Q: What surface does the starting nanobody cover on its target, an antibiotic biosynthesis monooxygenase from Maritimibacter?

A: Mainly a helix and the neighbouring strand, which mix hydrophobic and charged side chains. All structures and binding outcomes here are computed, not measured.

Q: The target sequence is: MYKFIITIDCVPGGREKILARAPVAQAATRAEAGCLQYDFFACTDKPERLVFVETWQDRAAHDFHMEQGHTKDFIAFHEQFHDRLVFETVQPATDQ

The starting binder is: QVQLQESGGGLVQPGGSLRLSCAASGSVSSIIGMGWYRQPPGKQREWVATILRGGSLLYADSVKGRFAISRDNAKNTVYLQMNDLKPEDTAVYYCNAWGVPDSSWGQGTQVTVSS

Structure prediction before any mutation:
Amino acid sequence: MYKFIITIDCVPGGREKILARAPVAQAATRAEAGCLQYDFFACTDKPERLVFVETWQDRAAHDFHMEQGHTKDFIAFHEQFHDRLVFETVQPATDQ
Amino acid sequence: QVQLQESGGGLVQPGGSLRLSCAASGSVSSIIGMGWYRQPPGKQREWVATILRGGSLLYADSVKGRFAISRDNAKNTVYLQMNDLKPEDTAVYYCNAWGVPDSSWGQGTQVTVSS
Repeated sequence: MYKFIITIDCVPGGREKILARAPVAQAATRAEAGCLQYDFFACTDKPERLVFVETWQDRAAHDFHMEQGHTKDFIAFHEQFHDRLVFETVQPATDQ
Repeated sequence: QVQLQESGGGLVQPGGSLRLSCAASGSVSSIIGMGWYRQPPGKQREWVATILRGGSLLYADSVKGRFAISRDNAKNTVYLQMNDLKPEDTAVYYCNAWGVPDSSWGQGTQVTVSS
């Protein structure tokens, strides 16, 4: 399992433009066989903060996703609205 | 940690060319994309081009057909070949890497297109 959280602080008005395309991006991505989760979240009190939570079967599934036409189109669209991007890989807590 | 170092900026006449370089060092295996942004004088930073880990190339409309992004994996270096430069291309150019904790940015390199 390959899971990560992407936090994007957008330029003014950028979050709303990204969210307008989010349903299409989610539908296309969730149709990929290796996609386990692809969710967008808007921060309730920071109007330009957007969070993506992604879970993939493995890294190969995410690599396949990154090369899909719909993914590249969406990346080219939302790159113009970034002010800051934080990428965090999620690991299970270890209770050994 | 990923560290980025840009180079190759300078003063060039309209219609001229420059090649920017961005050398990445440190924990480079986690990078899923590298790209270029630029900040024109008095304006917000804007996206220019991205090369994805799988080799796909993405460009802003304003630079398509004039700029070419490429990568040398052996050197962990990304290049931006800028051709047919125009005064509106004048900016500080920043290299960026994502897919790492906190987006990594270089210090920037100045490109000035002037007669």

Numbering runs sequentially along each chain, not by an antibody scheme. Is the binder's G54Y, V100G and S103I combination predicted to strengthen its hold?

A: No, predicted binding weakens, so the parent sequence stays. In it, the backbone of G54 in CDR2 hydrogen-bonds to target E67, while in CDR3, V100 grazes target F87 and S103 hydrogen-bonds to the backbone of target L85. Tyrosine may strain a turn suited to glycine, and isoleucine lacks serine's hydroxyl, but the candidate has no reliable pose to check.

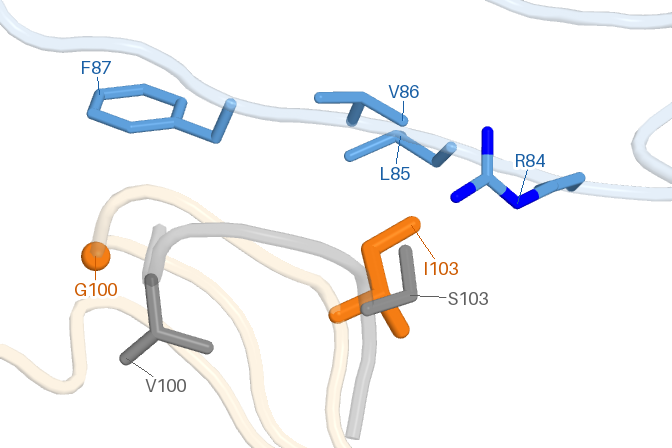
S103I and V100G overlaid near target R84 to F87, with old side chains gray, new ones orange and target residues blue. The close-ups each come from a single predicted structure, whose polar contacts are dashed; the text counts only contacts that most of the models share.

Q: Is it true that I32F would leave predicted binding unaffected?

A: Yes, essentially unaffected. I32 in CDR1 rests against target F87, and the larger phenylalanine also reaches target Y2, F4 and H62. These extra contacts bring no clear gain, and the mutation is not kept.

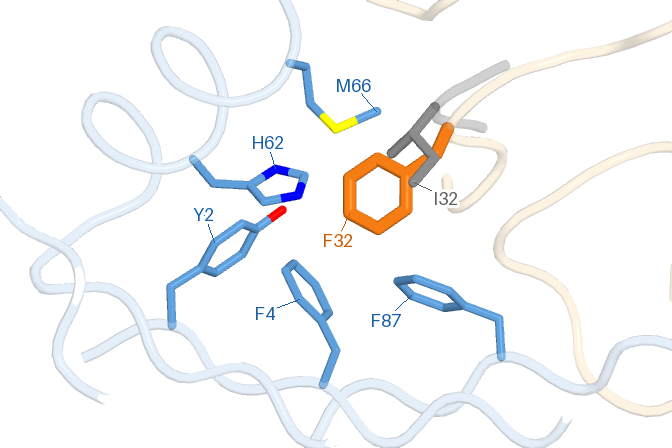
I32F with target Y2, F4, H62, M66 and F87.

Q: Does the W98F candidate show higher predicted affinity than the parent sequence?

A: No, comparable, and it is set aside. W98 in CDR3 lies against target I75, whereas phenylalanine meets target I6, L85 and F87. Binder T50 also loses its hydrogen bond to target E79, so gains and losses may cancel.

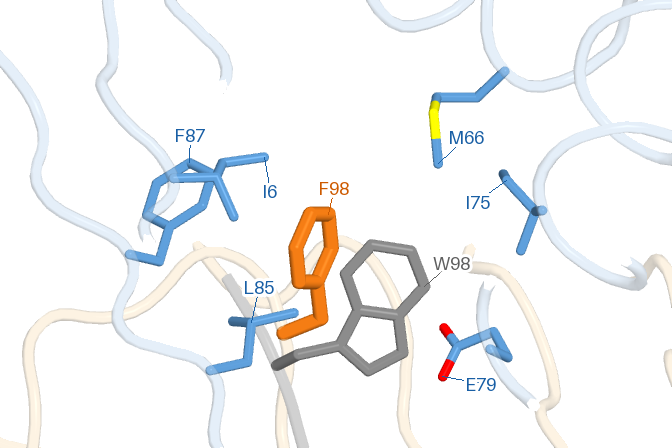
W98F with target I6, I75, E79, L85 and F87.

Q: How would you classify L52E, S56D and L58W together: enhancing, neutral or detrimental?

A: Detrimental to predicted affinity, so they are dropped. In CDR2, L52 skims the target around M66 and I75, S56 hydrogen-bonds to target E67 and K72, and L58 leans on target K72 and I75. New acids near E67 could be repelled, and tryptophan may be too bulky, but no dependable pose emerges.

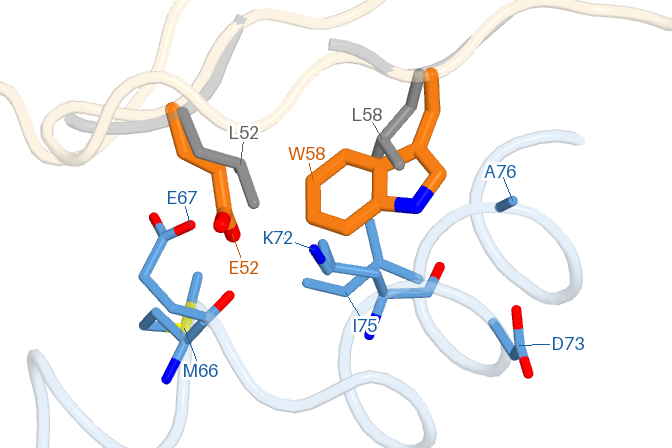
L58W and L52E overlaid near target M66, E67, K72 and I75.

Q: Are S56R, V100G and D102S expected to tighten binding?

A: No, predicted binding gets weaker, and the parent sequence stands. Arginine replaces S56's small hydroxyl with a long positive chain beside target K72, glycine removes V100's light touch on target F87, and serine cannot keep D102's salt bridge from CDR3 to target R84. With the pose uncertain, none can be singled out.

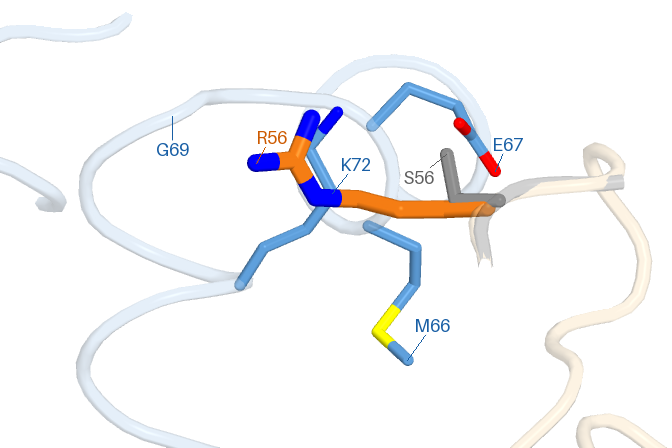
S56R overlaid near target M66, E67, G69 and K72.

Q: Would G33S, V100N and P101R leave binding unchanged?

A: No, predicted binding rises, and this candidate becomes the parent sequence. G33 in CDR1 has no steady contact, whereas serine hydrogen-bonds to target E79. N100, like valine, only brushes target F87. P101 also just brushes it, but R101 forms a backbone hydrogen bond with it, perhaps because arginine has the backbone NH that proline lacks.

The pose shifts: binder Y37, W47 and L58 gain contacts with target E79, Q80 and A76 respectively, while binder S29 leaves target R59 and W98 leaves I75. The credit belongs to the mutations as a group.

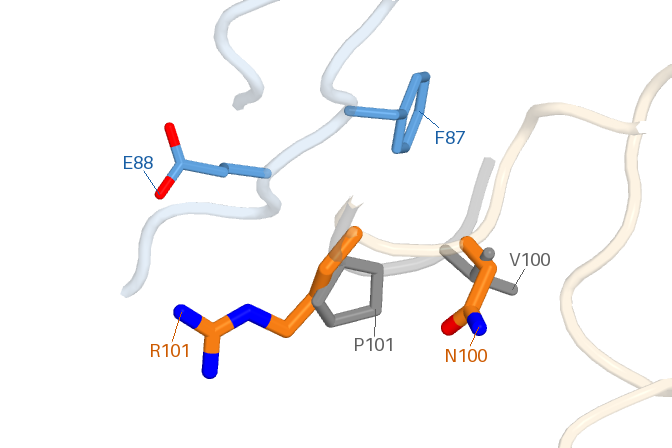
P101R and V100N with target F87 and E88.

Q: Does N96V improve on the new parent sequence?

A: No, predicted affinity is greatly diminished, and asparagine stays. N96, at the base of CDR3, hydrogen-bonds to target H82. Valine cannot do that, and its branched shape may also disturb the loop, though there is no trustworthy pose to confirm this.

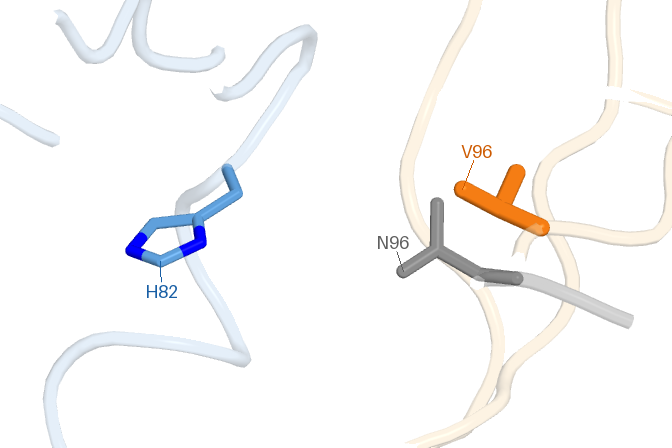
N96V with target H82.

Q: In this background, is I32F enhancing, neutral or detrimental?

A: Strongly enhancing in the prediction, and it is carried forward. Isoleucine contacts target F87, while phenylalanine lies against both M66 and F87. Binder W98 and N100 also settle onto F87, and S103 onto target R84. This apparently outweighs losing the N96 bond to H82, the D102 salt bridge and the S103 backbone bond to L85. The same mutation is neutral in the starting sequence, so its value seems to depend on the shifted pose.

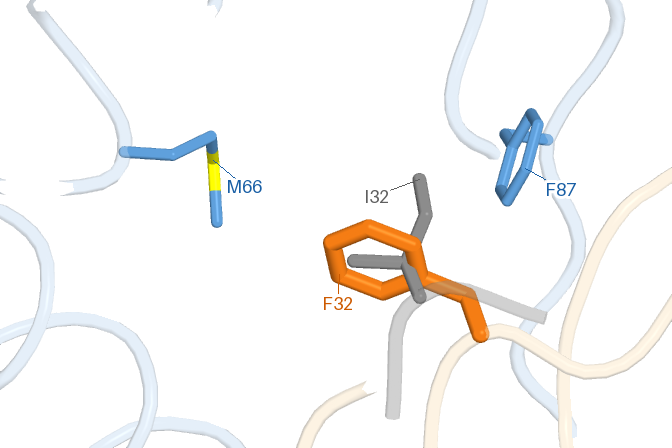
I32F with target M66 and F87.

Q: Does G99A strengthen the binder's grip?

A: No, predicted binding is far weaker, so glycine stays. G99 in CDR3 makes a backbone hydrogen bond with target F87, which alanine hardly reaches. Binder F32 also loses target M66, and S33 loses E79, despite new contacts elsewhere. Probably the loop needs glycine's small size or flexibility to lie along the strand.

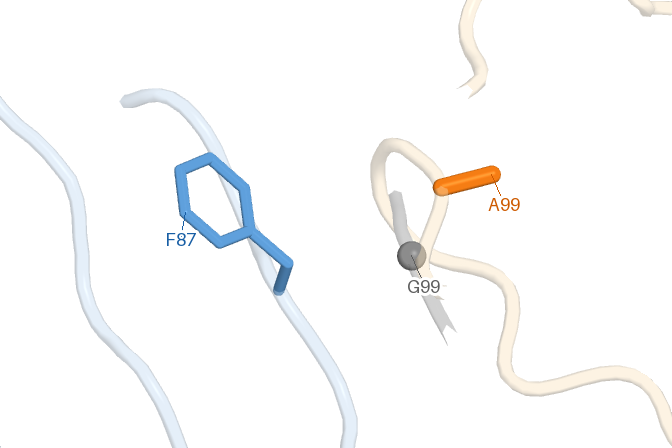
G99A with target F87.

Q: Is it true that N100L would make no difference?

A: Yes, predicted binding is about the same, and asparagine is retained. N100 sits against target F87, and leucine keeps that contact while adding E88. The position seems to accept a polar or hydrophobic side chain of this size.

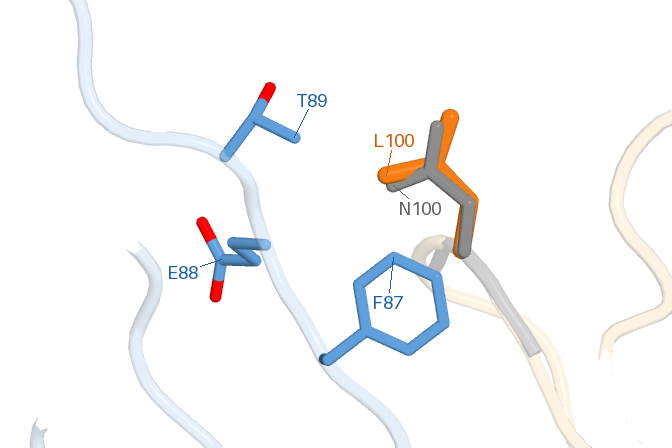
N100L with target F87, E88 and T89.

Q: Does the T50R candidate show enhanced affinity?

A: No, predicted affinity falls sharply, and it is discarded. T50 in CDR2 hydrogen-bonds to target E79, and arginine forms a salt bridge there instead. However, binder S33 loses its bond to E79, and Y37 and R45 lose theirs to the target backbone at E79 and H82. The long side chain probably disrupts a close-fitting network, which the charge pair and other new contacts cannot repay.

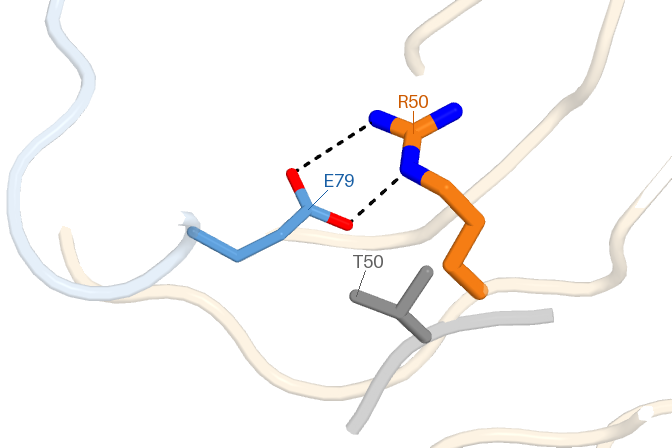
T50R with target E79.

Q: How would you classify F32L, N96H and G99Y together?

A: Highly detrimental to predicted binding, so none is kept. Leucine removes the ring that meets target M66 and F87, histidine replaces an asparagine now only grazing target H82, and tyrosine adds bulk where G99 bonds to F87. No convincing pose results. Given G99A, the tyrosine alone might explain this, but it is not isolated.

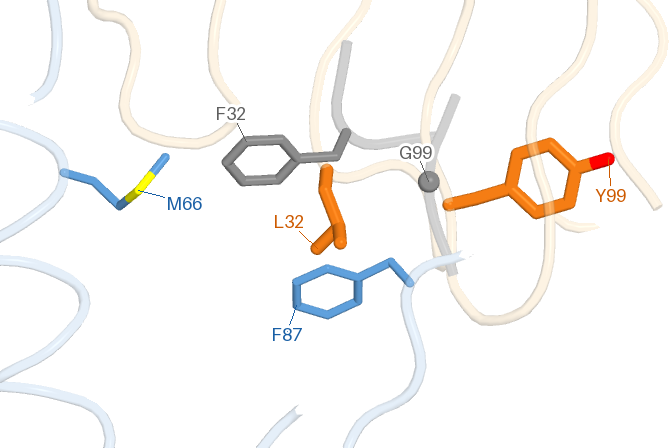
F32L and G99Y with target M66 and F87.

Q: Do N100S, D102S and S103D strengthen binding?

A: No, predicted binding is much weaker, and the parent sequence remains. There, N100 contacts target F87, D102 skims L85 and V86, and S103 rests on R84. The candidate docks differently, with S100 at target A76 and Q80, S102 near F77, and D103 forming salt bridges with K17 and R21. These charge pairs apparently cannot replace CDR3's fit along the strand.

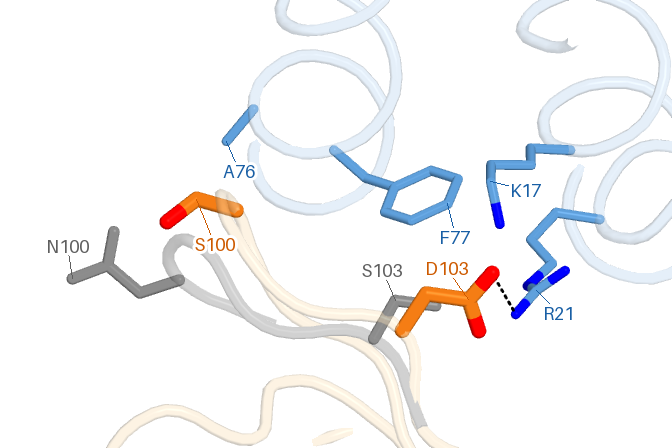
S103D and N100S overlaid near target K17, R21, A76 and F77.

Q: Would G99M leave binding unaffected?

A: No, predicted binding drops steeply, and it is rejected. Methionine puts a long side chain where glycine bonds to the backbone of target F87, and no well-defined pose remains. As with alanine, there may simply be no room.

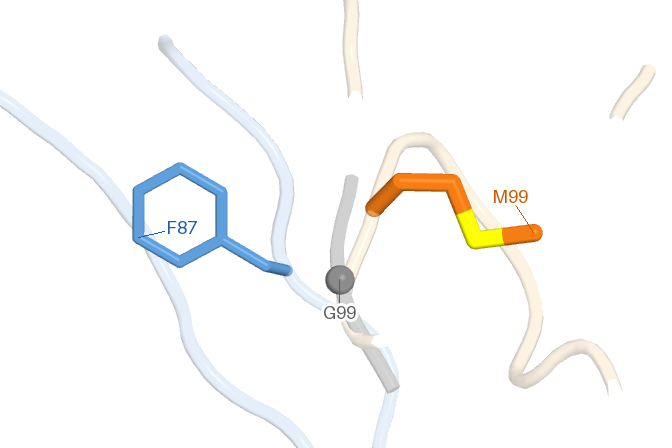
G99M with target F87.

Q: Does the candidate with F32M, S33L and N100S outperform the parent sequence?

A: No, predicted affinity is far lower, and it is not adopted. F32 and N100 normally contact target F87, and S33 bonds to target E79. In a shifted pose, M32, L33 and S100 merely brush target D73, R21 and F77 respectively, and binder Y37, R45 and W98 lose hydrogen bonds. Removing the ring and the hydroxyl together plausibly loosens both the hydrophobic and polar anchors.

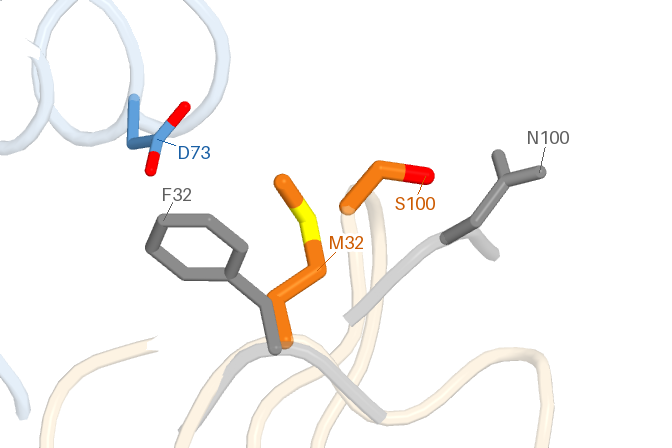
N100S and F32M overlaid near target D73.

Q: Is S33T enhancing, neutral or detrimental?

A: Severely detrimental in the prediction, so serine stays. S33 hydrogen-bonds to target E79, but threonine holds no steady contact despite its hydroxyl. The pose shifts, with binder W98 losing target E79 and F87, and Y37 losing H82. The extra methyl probably does not fit.

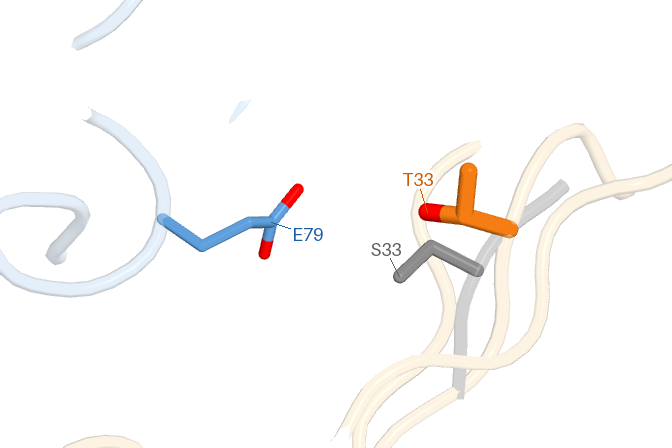
S33T with target E79.

Q: Which design is best overall?

A: The one carrying I32F, G33S, V100N and P101R, predicted to bind far better than the start, with a confidently modelled interface: QVQLQESGGGLVQPGGSLRLSCAASGSVSSIFSMGWYRQPPGKQREWVATILRGGSLLYADSVKGRFAISRDNAKNTVYLQMNDLKPEDTAVYYCNAWGNRDSSWGQGTQVTVSS

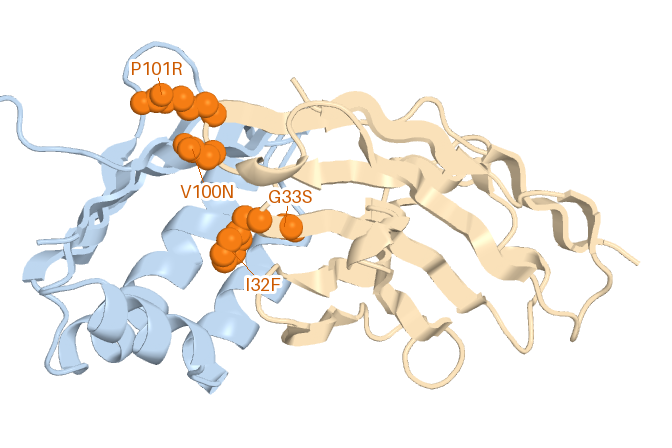
The final complex, with the target pale blue, the binder pale orange and the mutated side chains as orange spheres.

Q: What does this target want from a binder?

A: The predictions favor hydrogen bonds around target E79, here from binder S33, T50, Y37 and W98, with small hydroxyl side chains at 33 and 50. At target F87 they favor aromatic packing from F32, which also reaches M66, and from W98, alongside backbone bonds from G99 and R101. Position 100 accepts asparagine or leucine. Binder W47, L52 and L58 supply hydrophobic cover along the helix, while framework Y37, R45 and W105 hold target H82 and D83.

They disfavor replacing glycine at 99, extra bulk at 33 or 50, valine at 96, and salt bridges gained at the expense of the surrounding fit.